Side-chain preferences in a minibinder for MazG

The target is MazG nucleotide pyrophosphohydrolase from Eubacteriales: MKELIKKCHMNSANKGFWEDVRAIEVLYQNCIIDKKFKESMINNAIATRLALIQSEVSEALEELRKGDMENFKEELADICIRIFDLSGGLKIDLEEKILEKMKKNESRGYKHGKKF

The starting design is a 92-residue minibinder: GGNFDDIDVADLDADDFDWGEEGLKLAKEFASKLSKKDFKKLKKKAEKGEDADKLILKIVNKAVSDRDKAIKMIRFLKFFVRLLRDHFAFNR

Here is the predicted structure of the unmutated complex.
């Protein structure tokens, strides 16, 4: 998983999709913005990427409604690529977090106390 | 400093600024030449959705003397103003 995350992020960064974050970091490092303003701008950049992930989920749902299973599989891949790009860009060890969460879920009751 | 008033800021595209290795060096240089006072003015223009082109040109005329750098700095500042504008629109 770690190598695929690295590849997804490198491809995205090489295509200019992280220029907003690079610009924010330059402004902070040159004391143009303070840490609080930098953190607010970074949070908004993350939120934008979360909205794009939601858009891919909506596209996957639409492909499922059409019965187009090949395009549905492609939309699932797009969701993962965006999650891996975001995780790589934030330097999150996503594999470790998945494994930690799965271990917690093994210790919980049926359906985690929820209907789904 | 220089006089670049003949440059039409509206015709230059923020997306033409190259954020590659050499562009990052230029961005750091341009950021170092942006005073806190001028940043506050750009921030206010972005927050209000006002045209910043005249302010951008005034800043560039003070900051650089080379025409090629002036064009690149205009693109950099347009990118920065757009980034600020999008930030404020998101937070509304």
């Amino acid at each position: 998983m770690k190598e695929l995350i690295k590849k997804c992020h490198m491809n995205s960064a090489n295509k200019g999709f992280w220029e907003d974050v690079r610009a924010i970091e330059v402004l902070y490092q040159n004391c143009i913005i303070d840490k609080k303003f930098k953190e607010s701008m970074i949070n908004n950049a993350i939120a934008t990427r979360l909205a794009l992930i939601q858009s891919e989920v909506s596209e996957a749902l639409e492909e499922l409604r059409k019965g187009d299973m090949e395009n549905f599989k492609e939309e699932l891949a797009d969701i993962c690529i965006r999650i891996f790009d975001l995780s790589g860009g934030l330097k999150i060890d996503l594999e470790e977090k998945i494994l930690e969460k799965m271990k917690k879920n093994e210790s919980r009751g049926y359906k985690h106390g929820k209907k789904f | 400093g220089g006089n670049f008033d003949d440059i039409d800021v509206a015709d230059l595209d923020a997306d033409d600024f190259d954020w590659g290795e050499e562009g990052l060096k230029l961005a750091k240089e341009f950021a170092s030449k942006l005073s806190k006072k001028d940043f506050k003015k750009l921030k206010k223009k972005a927050e209000k959705g006002e045209d910043a082109d005249k302010l951008i040109l005034k800043i560039v005329n003070k900051a650089v003397s080379d025409r090629d750098k002036a064009i690149k700095m205009i693109r950099f500042l347009k990118f920065f103003v757009r980034l600020l504008r999008d930030h404020f629109a998101f937070n509304r």

The site runs from target Glu19 to Ala47 and is helical except for a loop at Cys31, Ile32 and Ile33. It combines charged residues (Glu19, Asp20, Arg22), hydrophobic ones (including Val26, Leu27, Phe37 and Met41) and neutral polar ones (including Asn30, Ser40 and Asn44). All structures and binding effects here are computed rather than measured. Each mutant changes the binder and is compared with the reference, the best design so far, which at first is the starting design.

1. Problem: What does S32D, in helix 1 of the binder, do? Solution: Predicted binding is about the same, and the reference stays. Serine and aspartate both merely graze target Asn30, so the added charge probably has little to act on.

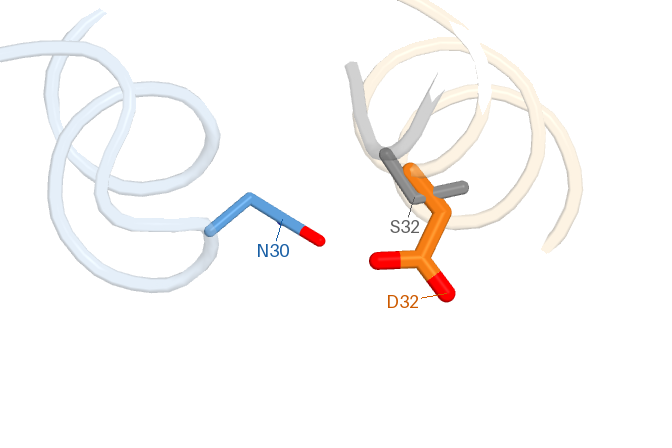
S32D beside target Asn30, with the old side chain in gray, the new one in orange and the target in blue. Only one of the repeated predictions is pictured each time, with dashes for its possible hydrogen bonds; some don't hold up in repeat predictions, and the text doesn't count them.

2. Problem: How does W19Q, in a binder loop, fare? Solution: It brings a large predicted loss and is dropped. The tryptophan lies against target Glu19, Arg22 and Ala23, with a backbone hydrogen bond to Arg22. The mutant cannot be placed reliably on the target, so its contacts are unknown. The broad indole ring likely provides packing that a smaller, flexible glutamine cannot.

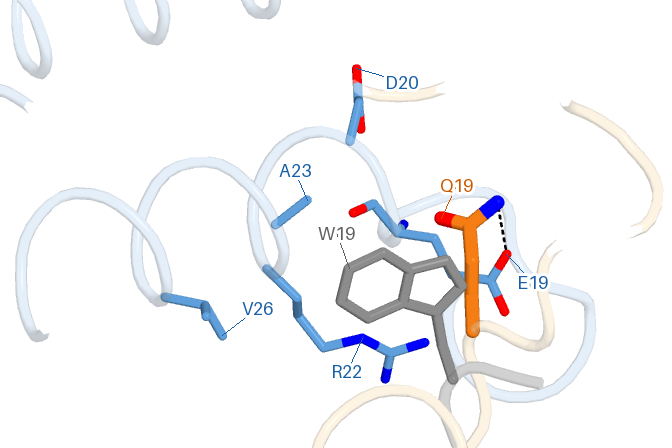
W19Q with target Glu19, Asp20, Arg22, Ala23 and Val26.

3. Problem: What follows from L84Q in helix 4? Solution: The mutant is predicted to bind worse, so leucine stays. Binder Leu84 rests on target Phe37, whereas the glutamine mutant yields no trustworthy model of the complex. A polar amide is plausibly a poor partner for that nonpolar ring.

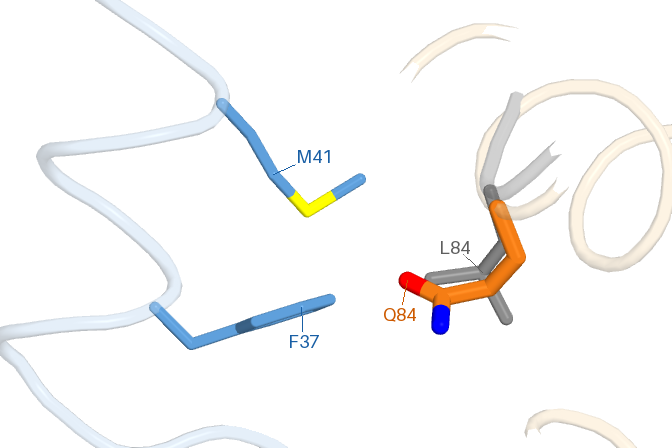
L84Q with target Phe37 and Met41.

4. Problem: How does K28N in helix 1 compare? Solution: It is predicted to bind better and becomes the reference. Lysine touches target Val26; asparagine keeps that contact and adds a hydrogen bond to target Asn30. Amides can both donate and accept hydrogen bonds, which may make the two asparagines a good match.

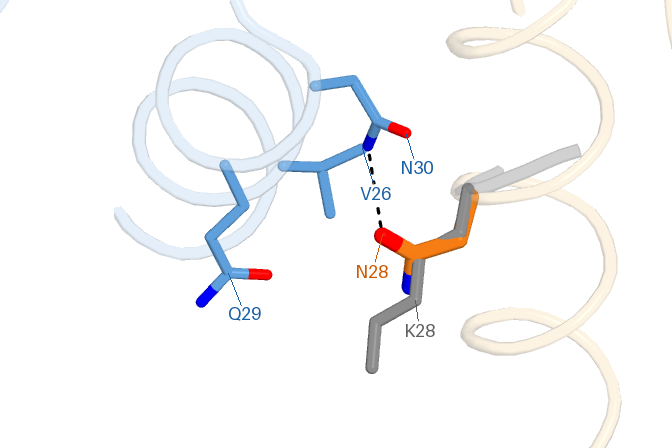
K28N with target Val26, Gln29 and Asn30.

5. Problem: What is the effect of L24M in helix 1? Solution: The prediction hardly moves, and leucine is retained. Leucine only brushes target Arg22 and Val26, while the longer methionine settles against both. Closer contact evidently need not bring a predicted gain.

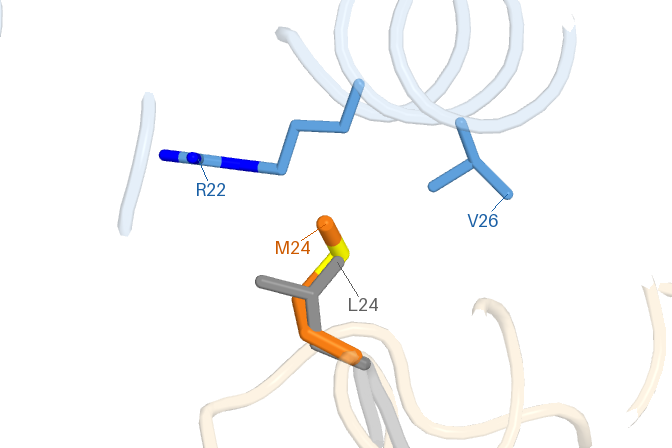
L24M with target Arg22 and Val26.

6. Problem: What happens with H87Y in helix 4? Solution: A predicted gain makes this the reference, now K28N+H87Y. Histidine contacts target Phe37, Ser40 and Met41 and hydrogen-bonds to Asn44. Tyrosine lies against all of these and hydrogen-bonds to Ser40 instead. Elsewhere, binder Asn28 leaves target Val26, and binder Asn91 loses its hydrogen bond to target Asn44. The larger ring may cover the patch well enough to outweigh both losses.

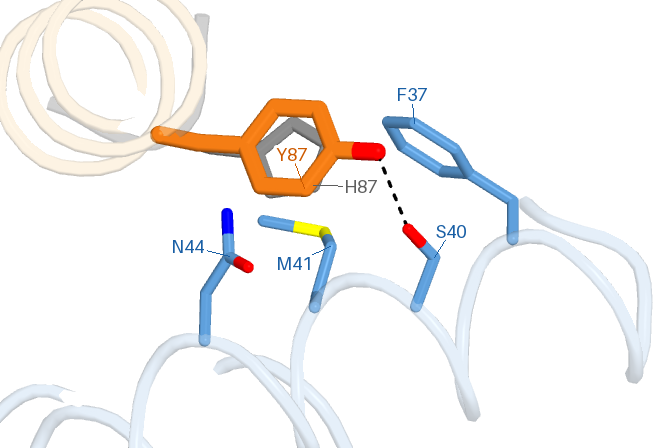
H87Y with target Phe37, Ser40, Met41 and Asn44.

7. Problem: How does the design respond to L83F in helix 4? Solution: It is predicted to bind far worse, and the mutation is discarded. Leucine sits against target Asp20 and Met41; phenylalanine keeps both and also reaches target Ile24. These contacts do not explain the loss, though the rigid ring may be too bulky here.

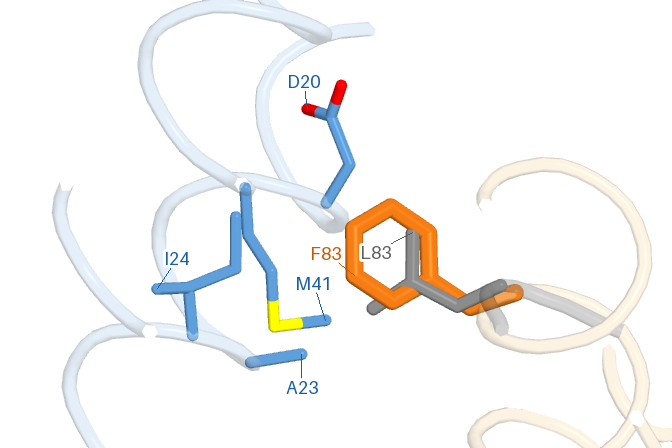
L83F with target Asp20, Ala23, Ile24 and Met41.

8. Problem: What does K36E in helix 2 do? Solution: The result is a predicted loss, so lysine stays. Lysine skims target Cys31 and Ile32, while glutamate makes no lasting contact, and binder Phe39 loses touch with target Leu27. The charge reversal may act indirectly, by shifting how helix 2 sits.

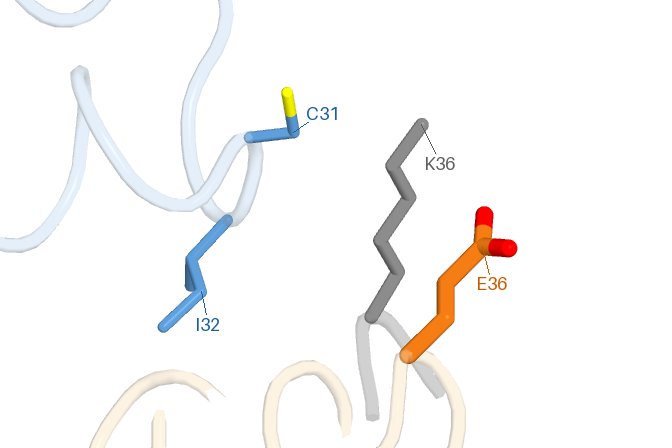
K36E with target Cys31 and Ile32.

9. Problem: How does F79K in helix 4 fare? Solution: This mutant is predicted to bind worse and is set aside. Phenylalanine covers target Glu19, Asp20 and Ala23. Lysine reaches only Glu19, forming a salt bridge, and binder Leu83 parts from target Met41. Even beside acidic residues, a charge pair seems to be worth less than the ring's broad packing.

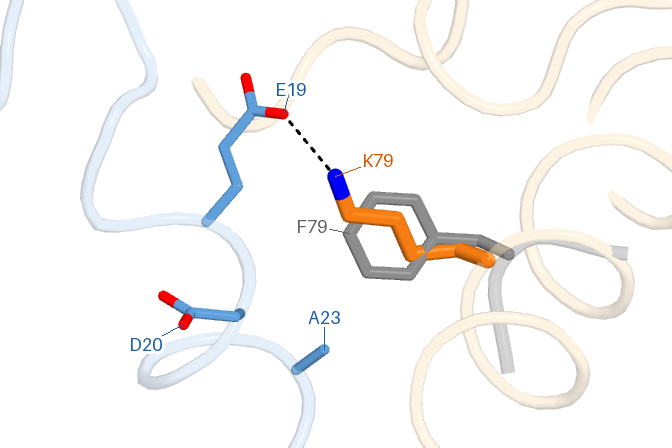
F79K with target Glu19, Asp20 and Ala23.

10. Problem: What comes of Y87R in helix 4? Solution: A predicted loss leaves tyrosine in place. Arginine still touches target Phe37 and Asn44 and hydrogen-bonds to Ser40, but gives up tyrosine's packing against Ser40 and Met41. Meanwhile, binder Leu84 gains target Met41, and binder Phe88 gains target Ala47 and a backbone hydrogen bond to target Asn44. These additions apparently cannot replace an aromatic ring.

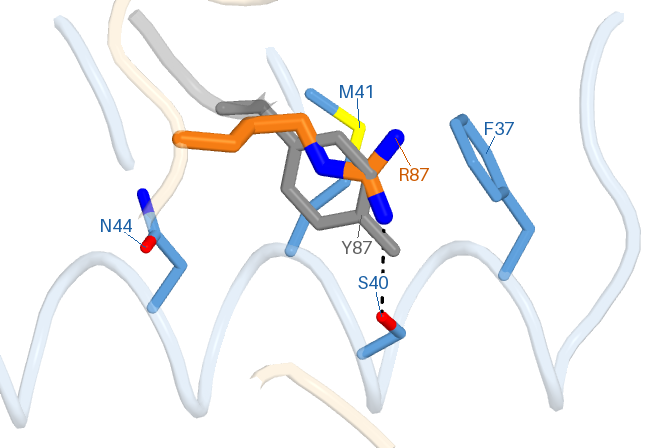
Y87R with target Phe37, Ser40, Met41 and Asn44.

11. Problem: What is the effect of L83N in helix 4? Solution: The predicted loss is large, and leucine is kept. Its packing against target Asp20 and Met41 gives way to glancing contact with Asp20 and Ala23, although binder Leu84 picks up target Met41. Together with L83F, this suggests that the position needs both nonpolar character and a shape close to leucine's.

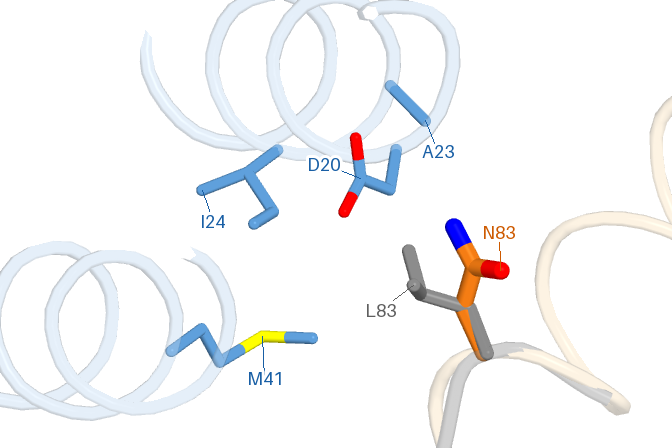
L83N with target Asp20, Ala23, Ile24 and Met41.

12. Problem: How does F39L in helix 2 compare? Solution: It is predicted to bind far worse and is not carried forward. Phenylalanine spans target Leu27, Ile32 and Ile33, but leucine reaches only Ile32. Other contacts shift too: binder Lys43 trades target Phe37 for a hydrogen bond to the Ile32 backbone, and binder Phe80 trades target Ala23 for Ile32. Binder Asn28 regains target Val26, while binder Phe90 loses target Ala47. Leucine is hydrophobic, but probably too small to bridge the target's helix and loop.

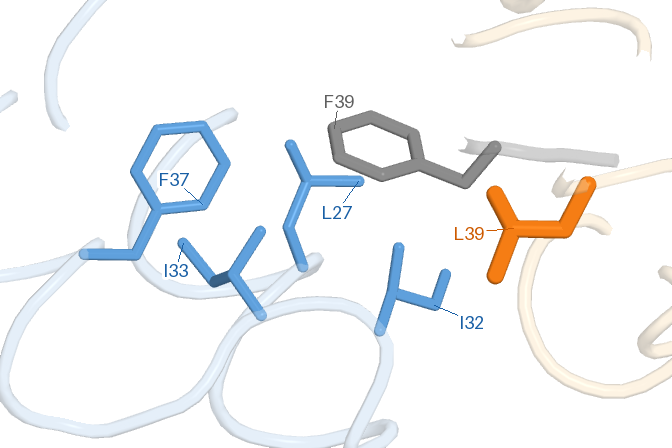
F39L with target Leu27, Ile32, Ile33 and Phe37.

13. Problem: What happens with N28E in helix 1? Solution: It gives a predicted loss, so asparagine remains. Both side chains hydrogen-bond to target Asn30, so that contact does not explain the difference. Since lysine also ranks below asparagine, a short, neutral side chain may suit this spot better than a longer, charged one.

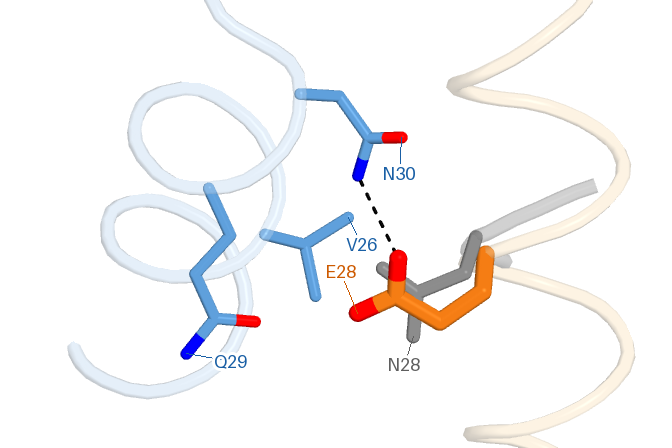
N28E with target Val26, Gln29 and Asn30.

14. Problem: What does F80I in helix 4 do? Solution: The mutant is predicted to bind better, and the reference becomes K28N+F80I+H87Y. Phenylalanine contacts target Ala23 and Leu27. Isoleucine keeps only Leu27, but binder Asn28 returns to target Val26. The more compact side chain may let neighbouring parts of the binder seat better.

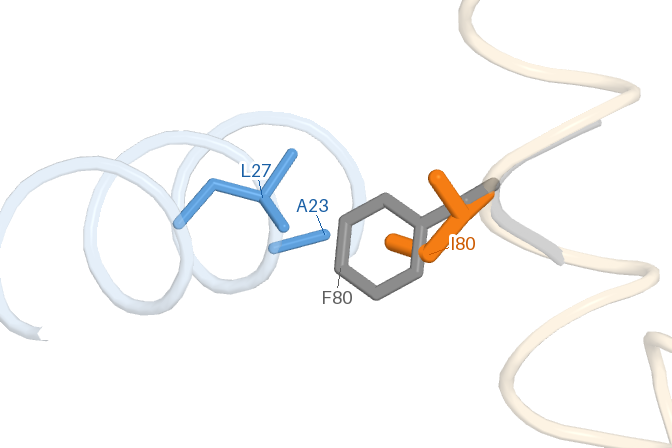
F80I with target Ala23 and Leu27.

15. Problem: How does Y87F in helix 4 fare? Solution: Predicted binding is essentially level, and tyrosine stays. Phenylalanine preserves the packing against target Phe37, Ser40, Met41 and Asn44, but lacks the hydroxyl that bonds to Ser40. The predicted gain from H87Y therefore probably owes more to the six-membered ring than to that hydrogen bond.

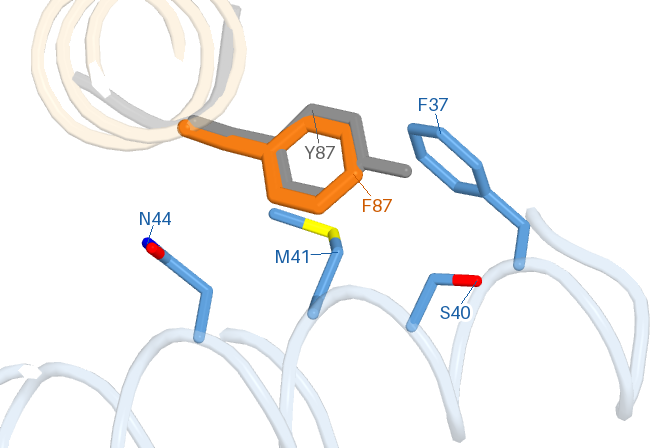
Y87F with target Phe37, Ser40, Met41 and Asn44.

16. Problem: What follows from F90Y in helix 4? Solution: No appreciable change is predicted, and the reference stands. Either ring rests against target Asn44 and Ala47. The added hydroxyl finds no hydrogen-bond partner on the target, which may be why it matters so little.

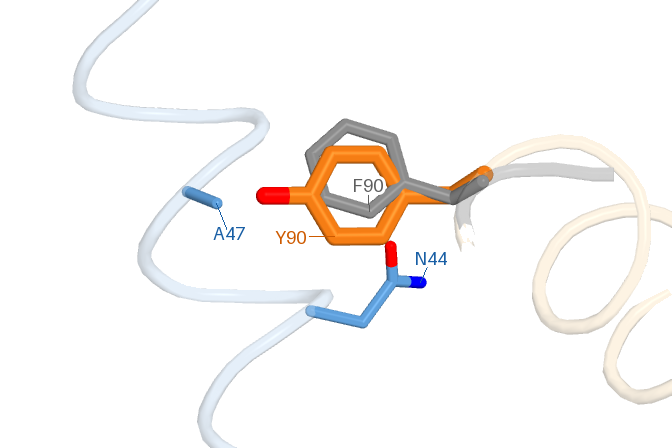
F90Y with target Asn44 and Ala47.

17. Problem: What is the effect of A31Y in helix 1? Solution: There is a large predicted loss, and alanine is retained. Its methyl group sits against target Asn30, whereas the tyrosine mutant has no dependable modelled placement. The helices likely approach too closely here to admit a ring.

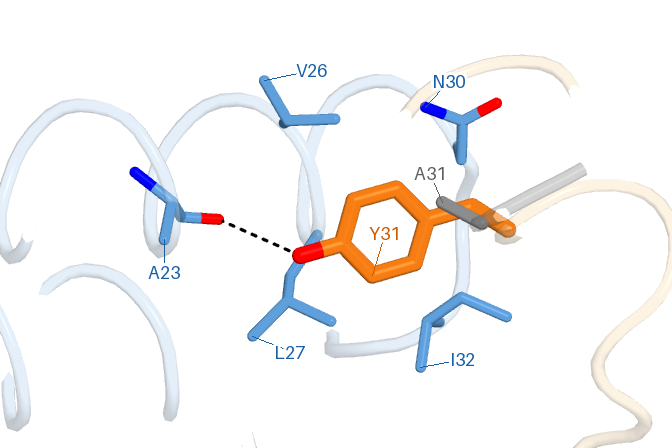
A31Y with target Ala23, Val26, Leu27, Asn30 and Ile32.

The best design overall, K28N+F80I+H87Y, has a confidently modelled interface and is predicted to bind far better than the start: GGNFDDIDVADLDADDFDWGEEGLKLANEFASKLSKKDFKKLKKKAEKGEDADKLILKIVNKAVSDRDKAIKMIRFLKFIVRLLRDYFAFNR

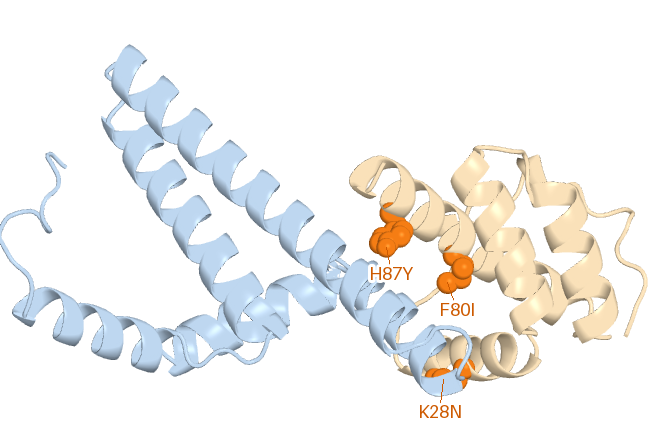
The whole final complex, with the target in pale blue, the binder in pale orange and the side chains that differ from the start as orange spheres.

Against this target, the predictions favor an interface carried by nonpolar side chains of the appropriate size. Aromatic rings are preferred at binder Trp19 and Phe79, over target Glu19 and Ala23, and at binder Phe39, across target Leu27, Ile32, Ile33 and Phe37. Binder position 87 takes tyrosine or phenylalanine against target Phe37, Ser40, Met41 and Asn44. Aliphatic side chains do best at binder Ile80, Leu83 and Leu84, facing target Leu27, Met41 and Phe37 respectively. Beside target Asn30, the predictions favor a neutral amide at binder position 28 and a small residue at 31.

The binder's Lys36 is preferred to glutamate despite its faint contact, while positions 24, 32 and 90 tolerate the mutations tried. The changes to avoid are extra bulk at 31 or 83, a smaller side chain at 39, charge at 28 or 87, and polar or charged replacements at 19, 79, 83 or 84.